User: The target is the ribosomal processing cysteine protease Prp from unclassified Eubacteriales. Its site mixes hydrophobic side chains, acidic groups and exposed backbone across helix, strand and loop. How can a nanobody cover the greasy parts while satisfying the polar ones?

Target sequence: MTYVSFKISNGYIIGFDISGHSTAYADDIEGKLVCAAVSSAAYMAANTLTEILKAEADIHIDDARMKFMLKSDPHICQVCLEGFKLHLSQLANQYKNNLKVITEVL

Starting nanobody: QVQLQESGGGLVQAGGSLRLSCAASGRTSRINIMGWFRQAPGKEREFVAAVYWSSGKTYNADSVKGRFTISRDNAKNTVSLQMNSLKPEDTAVYYCAASTLVQPPTAEPRYWGQGTQVTVSS

Here is the predicted structure of the unmutated complex.
């Protein structure tokens, strides 16, 4: 099961936390596909924010987790982050046994 | 923007050990991952090992698991590769690599060192 938490502050998405996919079963083909899809989307979002939009962020990455938290003005980041949230929410509706997306207001 | 300098290569007999080091300089605060690739004559460059800078989590290619250990020193902006139980098949130019992108550990990095020769004799 992959878990995604989007972090909201003052009406803006300011970060996300992705975890829980490091031990997919060998015969869980859908779980592996969802893991790959979530990771690919997260790479695109993180790199767009930091490389294209030049946002500052704290990033923690390993094979089980990616945590991304903005340190700069979140306003210019909302198009990317709202698109990412929409994308993963739709994926979670399709793969309810493999992906859960929540929102956490800070 | 990021410069990488390898050291520690050389000639060693099969079964021996060698330790490579790589120092990063320039805008090192944006490094997300550092690691090592190698290229043997007539072969494509291949992944050896990497470490995520934020977590310290390491990854090794299957061909070197149990024999090579990557480690980092954040204070010195360095990574090291301890190579034990060396085989002639490990003979290659070893490249230090780093990326400022968020990417998987085996993906093509943005920055390369000049390479250091490791030769393992029979």
């Amino acid at each position: 099961m992959t878990y995604v938490s989007f972090k909201i502050s003052n009406g803006y998405i300011i970060g996300f936390d992705i975890s829980g996919h490091s031990t997919a079963y060998a015969d869980d083909i859908e779980g592996k596909l969802v893991c790959a899809a979530v990771s690919s989307a997260a790479y695109m979002a993180a790199n767009t924010l930091t490389e294209i939009l030049k946002a500052e962020a704290d990033i923690h990455i390993d094979d089980a987790r990616m945590k991304f938290m903005l340190k700069s003005d979140p306003h210019i980041c909302q198009v990317c982050l709202e698109g990412f949230k929409l994308h993963l929410s739709q994926l979670a509706n399709q793969y309810k046994n493999n992906l859960k997306v929540i929102t956490e207001v800070l | 923007q990021v410069q990488l300098q390898e050291s520690g290569g050389g000639l060693v007999q099969a079964g021996g050990s060698l330790r490579l080091s790589c120092a990063a300089s320039g805008r090192t605060s944006r490094i997300n991952i550092m690691g090592w690739f190698r290229q043997a004559p007539g072969k494509e460059r291949e992944f050896v090992a990497a470490v995520y800078w934020s977590s310290g989590k390491t990854y090794n290619a299957d061909s070197v698991k149990g024999r090579f250990t990557i480690s980092r020193d954040n204070a010195k902006n360095t990574v090291s590769l301890q190579m034990n139980s060396l085989k002639p098949e490990d003979t290659a130019v070893y490249y230090c690599a780093a990326s400022t992108l968020v990417q998987p550990p085996t993906a093509e990095p943005r920055y390369w060192g000049q390479g250091t020769q490791v030769t393992v004799s029979s």

Model: All effects on binding described here come from predicted structures, not from laboratory experiments. Numbering is sequential along each chain and follows no antibody scheme. At the start, the binder's CDR2 lies against target I61, D62 and D63, while CDR3 meets the helical residues Y43, N47 and E51. Each design is compared with the reference, meaning the best design so far.

User: What does V102A do? This CDR3 valine touches target Y43, A46, I59, I61 and M66, and its backbone hydrogen-bonds to N47.

Model: It is predicted to stabilize the complex and becomes the reference. Alanine keeps only the Y43 contact and the backbone bond. Elsewhere, binder N32 reaches target I61, binder Y59 gains a hydrogen bond to target D63, and binder S55 trades its bond to the target backbone for one to D62. A smaller residue may let the other loops settle more comfortably.

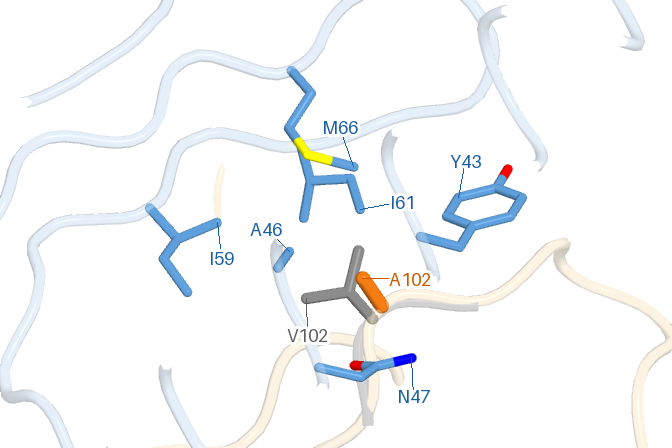
V102A is shown with target Y43, A46, N47 and I61, with the old side chain gray, the new one orange and target residues blue. Dashes in these pictures mark polar contacts in a single prediction; the text counts only contacts that most of the models share.

User: And S54W/P104M? Binder S54 touches target H60 and bonds to the I61 backbone, while binder P104 rests on target Y43.

Model: The pair is predicted to destabilize the complex greatly. No reliable binding arrangement emerges. Tryptophan may be too bulky beside the strand, but the two mutations cannot be judged separately.

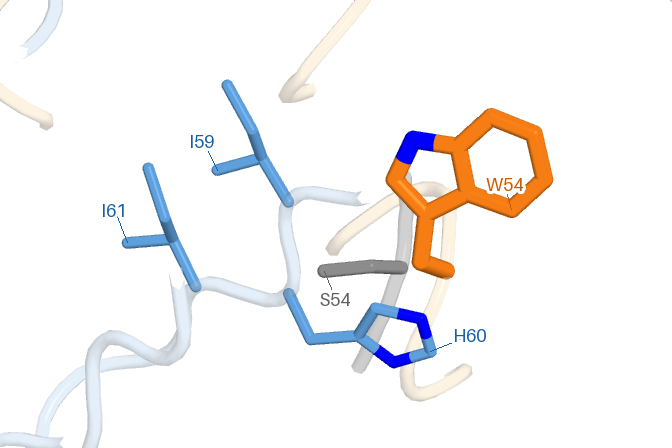
S54W is shown beside target I59, H60 and I61.

User: What about S54G/R110M, changing that serine and the CDR3 arginine that forms a salt bridge with target E51?

Model: This design is predicted to destabilize the complex. Glycine only grazes target H60, and methionine finds no lasting partner. Losing the backbone bond, the salt bridge or both is the likely cost.

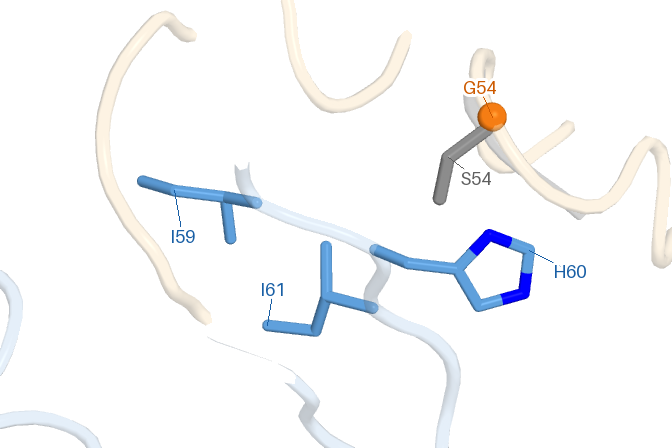
S54G is shown with target I59, H60 and I61.

User: How does P104E fare, replacing the CDR3 proline against target Y43?

Model: Destabilization is predicted. Glutamate keeps the contact and adds a hydrogen bond to Y43. However, binder R30 exchanges its salt bridge with target E51 for a bond to the backbone of target A55, and binder S55 loses its bond to target D62. In this reference, those losses may outweigh the gains.

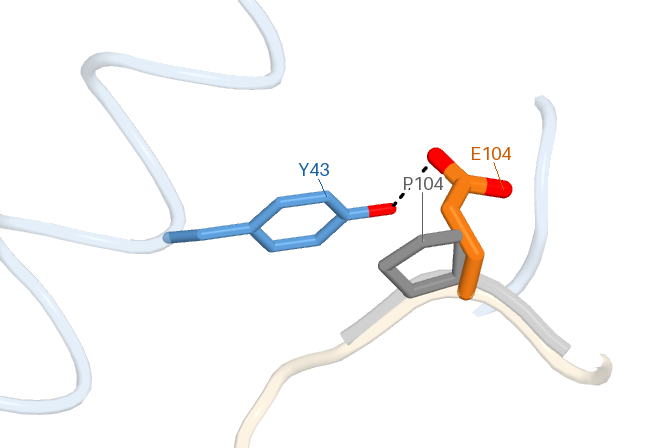
P104E is shown against target Y43.

User: Consider S54R/A102M. The serine sits on target H60 and I61, and the alanine on Y43 and N47.

Model: Together they are predicted to destabilize the complex severely. Arginine still touches H60 but bonds to the backbone of target I59 instead of I61. Methionine adds contacts with target A46 and I59, and binder S55 loses its bond to target D62. Either larger side chain could be shifting CDR2.

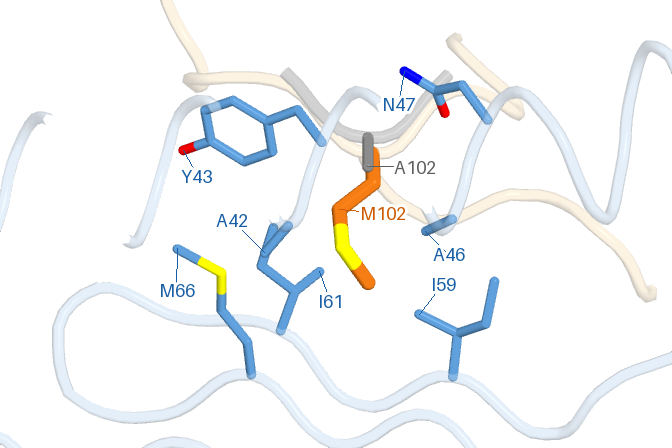
A102M is shown among target Y43, A46, N47 and I59.

User: What happens with K57H? This CDR2 lysine lies against target D62 and forms a salt bridge with D63.

Model: The mutation is predicted to destabilize the complex. Histidine stays against D62 without the salt bridge, and binder R30 loses its bond to the backbone of target T50. A shorter, mostly neutral side chain probably suits this acidic patch less well.

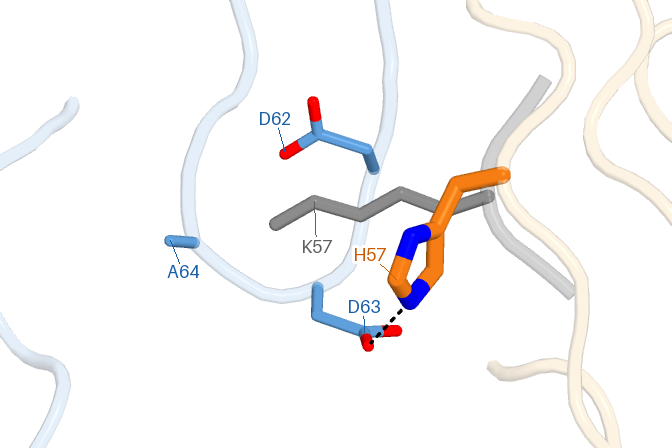
K57H is shown near target D62, D63 and A64.

User: And L101Q/A102V? Binder L101 touches target N47 and E51, next to the alanine on Y43.

Model: The prediction is a destabilized complex. Glutamine retains only E51, while valine recovers its broad hydrophobic contacts. New hydrogen bonds appear elsewhere, but binder N32 leaves target I61 and binder S55 leaves target D62. Since this undoes V102A, valine could explain the result without any effect from glutamine.

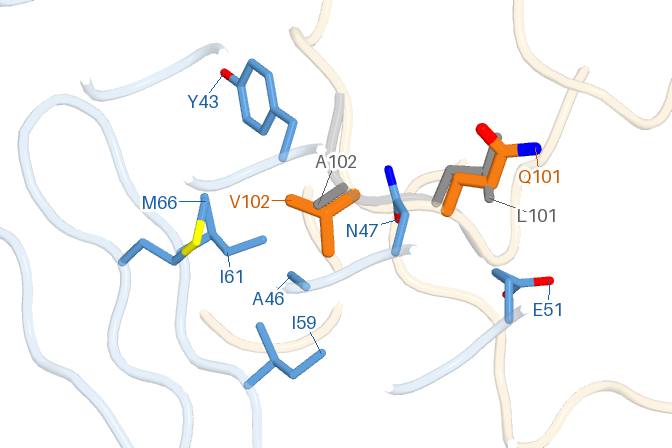
L101Q/A102V is shown with target Y43, N47, E51 and I61.

User: What does Y59N do? This CDR2 tyrosine leans on target D63 and hydrogen-bonds to it.

Model: It is predicted to destabilize the complex sharply, and the nanobody can no longer be placed with confidence. Asparagine may be too short to preserve a contact that this particular reference uses, though no dependable structure supports that reading.

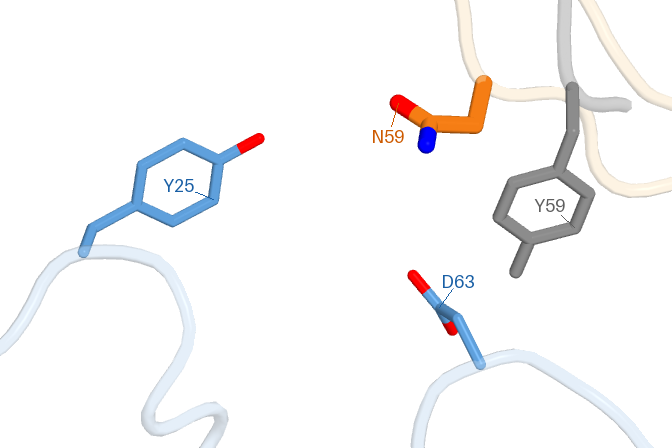
Y59N is shown with target Y25 and D63.

User: How about N32L/Y52W? In CDR1, N32 touches target I61, and in CDR2, Y52 spans target I61, D62 and D63.

Model: This pair is predicted to stabilize the complex, so it joins V102A in the reference. Leucine contacts both target I59 and I61, and tryptophan covers I61 and D62. Binder Y59 lets go of target D63, and binder S55 loses its bond to target D62. Better burial of the strand's isoleucines plausibly compensates, although neither mutation can be credited alone.

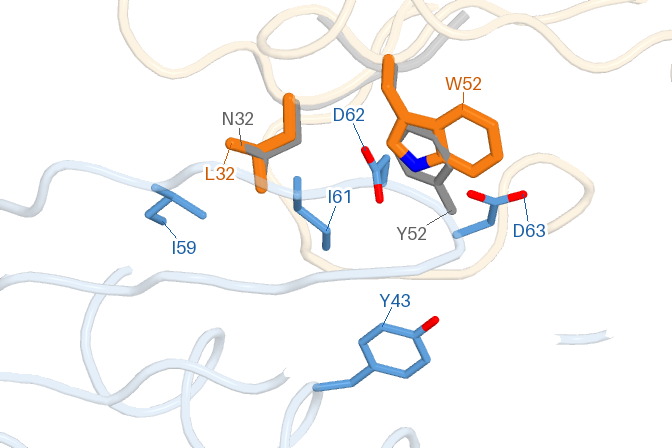
N32L/Y52W is shown with target I59, I61, D62 and D63.

User: What follows from L32F/L101Y? The first leucine covers target I59 and I61, and the second meets N47 and E51.

Model: Strong destabilization of the complex is predicted. Phenylalanine touches the same isoleucines, tyrosine keeps only E51, and binder R30 loses its salt bridge to target E51. One or both rings may fit less well than leucine.

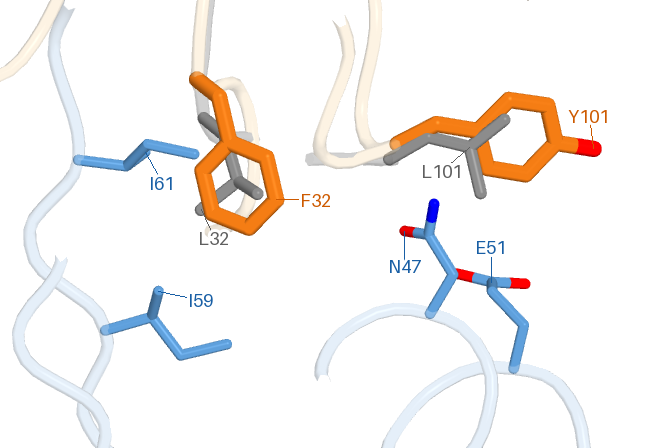
L32F/L101Y is shown with target N47, E51, I59 and I61.

User: And S55R, at the CDR2 serine lying against target D62?

Model: It is predicted to destabilize the complex. Arginine touches target I61, D62 and R65 and forms a salt bridge with D62, while binder K57 loses its own bridge to that residue. The mutation seems merely to swap one ion pair for another while bringing positive charge close to target R65.

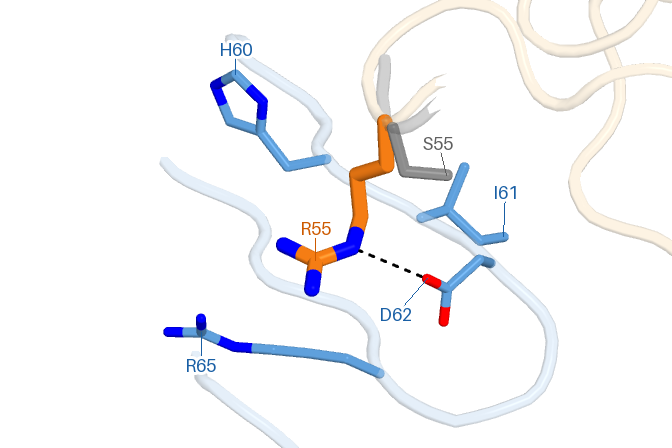
S55R is shown among target H60, I61, D62 and R65.

User: What about R30Y/L32F? In CDR1, R30 bonds to the backbone of target T50 and pairs with E51, while L32 covers the two isoleucines.

Model: This design is predicted to destabilize the complex markedly. Tyrosine loses both polar interactions and only brushes target A55, E56 and A57. Phenylalanine keeps the isoleucine contacts, and binder S55 regains its bond to target D62. Losing arginine may matter, but L32F appears in both this design and L32F/L101Y and could also be responsible.

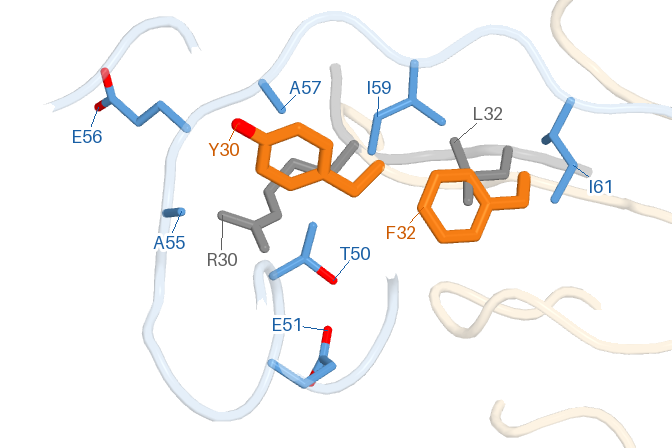
R30Y/L32F is shown with target T50, E51, I59 and I61.

User: How does T100E/A102H fare? Binder T100 has only glancing contact with target E51, and A102 sits at target Y43 and N47.

Model: The complex is predicted to be heavily destabilized, with no trustworthy placement of the binder. Glutamate might repel target E51, and histidine might crowd the helix, but both ideas are inferences from chemistry alone.

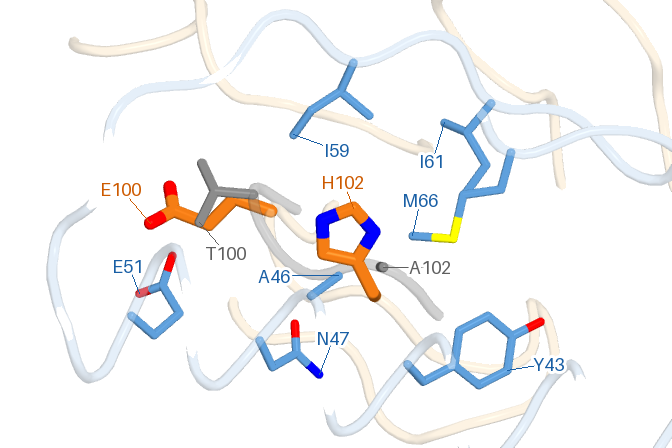
T100E/A102H is shown with target Y43, A46, N47 and E51.

User: And Y59K/P104E? Binder Y59 now has no persistent target contact, while P104 still rests on target Y43.

Model: The combination is predicted to stabilize the complex and becomes the reference. Glutamate touches and hydrogen-bonds to Y43, while lysine has no regular partner. P104E alone was unfavorable in the earlier reference, so context appears to matter, and this time no other contacts are lost. Lysine might offset the added negative charge near an acidic target, but the contacts do not establish its role.

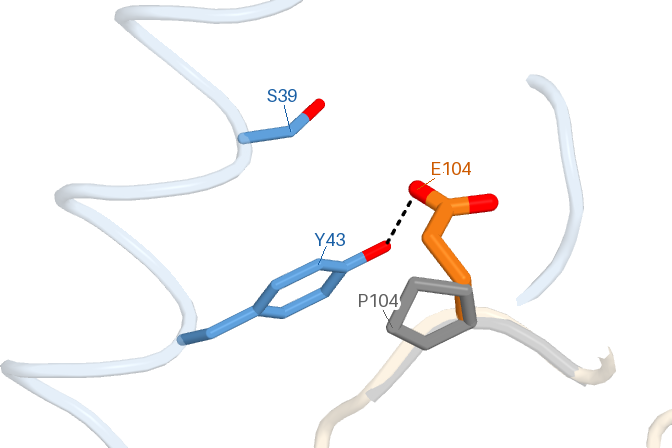
P104E is shown beside target S39 and Y43.

User: What does A102I do, replacing the alanine that touches target Y43 and bonds through its backbone to N47?

Model: It is predicted to destabilize the complex greatly. Isoleucine keeps those interactions and adds target A46, I59 and M66, yet binder K57 loses its salt bridge to target D63. As with valine, extra bulk here seems to compromise the fit elsewhere.

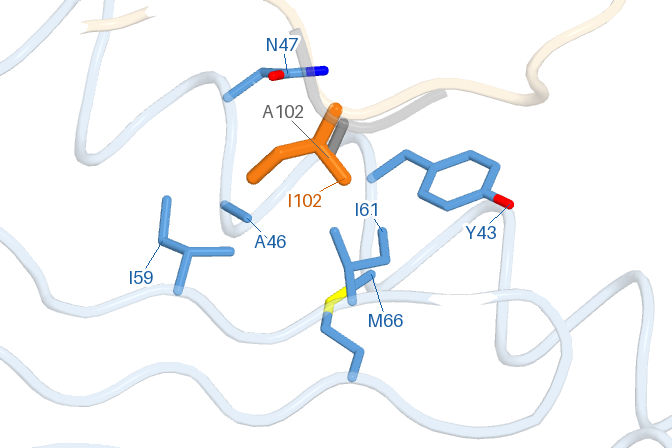
A102I is shown among target Y43, A46, I59 and M66.

User: What about L32G/S54R? Binder L32 covers target I59 and I61, and S54 hydrogen-bonds to target H60 and the I61 backbone.

Model: Severe destabilization is predicted, and the binding geometry is left uncertain. Glycine removes a hydrophobic side chain, while arginine may be too long for the serine's place. Either could disrupt the hold on the strand.

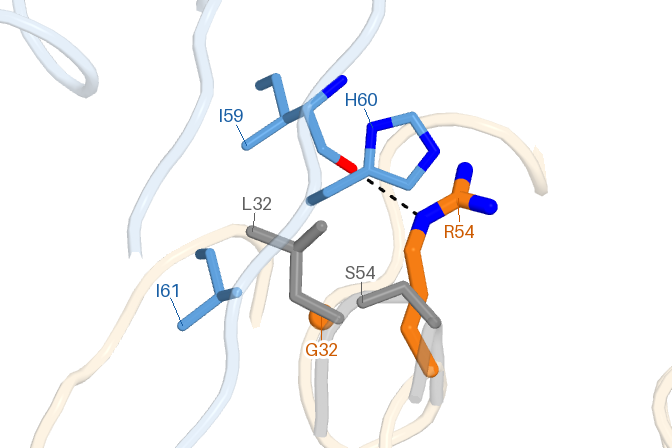
L32G/S54R is shown with target I59, H60 and I61.

User: And W52L/A102I? The tryptophan now spans target I61, D62 and D63, and the alanine remains at Y43 and N47.

Model: These mutations are predicted to destabilize the complex strongly. Leucine no longer reaches D63, while isoleucine adds target A46, I59, I61 and M66. Binder L32 loses target I59, binder S54 no longer rests on target H60, and binder K57 loses its bridge to target D62. A102I alone is already very unfavorable, so the effect of W52L is unclear.

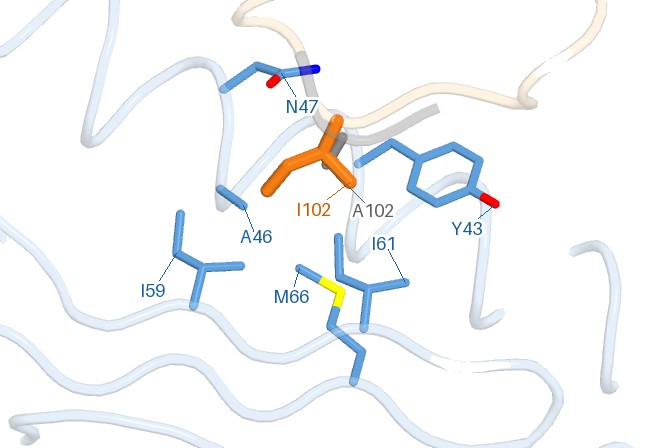
A102I is shown with target Y43, A46, I59, I61 and M66.

User: Which design comes out best overall?

Model: It is N32L/Y52W/Y59K/V102A/P104E, which has a confidently modelled interface and is predicted to stabilize the complex greatly relative to the start.

Its sequence is: QVQLQESGGGLVQAGGSLRLSCAASGRTSRILIMGWFRQAPGKEREFVAAVWWSSGKTKNADSVKGRFTISRDNAKNTVSLQMNSLKPEDTAVYYCAASTLAQEPTAEPRYWGQGTQVTVSS

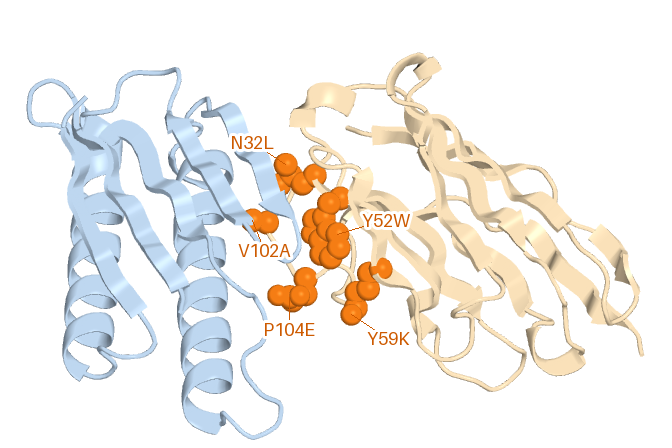
The whole final complex is shown with the target pale blue, the binder pale orange and the side chains that differ from the start as orange spheres.

User: So what does this target want from a binder?

Model: Along the target's strand and loop, the predictions favor hydrophobic cover from binder L32 and W52, introduced together, over target I59 and I61. Small polar residues at binder positions 54 and 55 supply hydrogen bonds to target H60, the I61 backbone and D62. Binder K57 supplies positive charge for target D62 and D63.

On the helix, they favor binder L101 against target N47 and E51, binder R110 paired with E51, and a small alanine at binder position 102, whose backbone bonds to N47. Binder E104 bonds to target Y43 but is favored only alongside K59 in the later reference.

The predictions argue against bulk at binder position 102, even when it adds contacts, against histidine in place of binder K57, and against arginine at binder position 55, close to target R65. Replacing binder S54 or putting phenylalanine at position 32 also looks unfavorable, though that evidence comes only from paired mutations.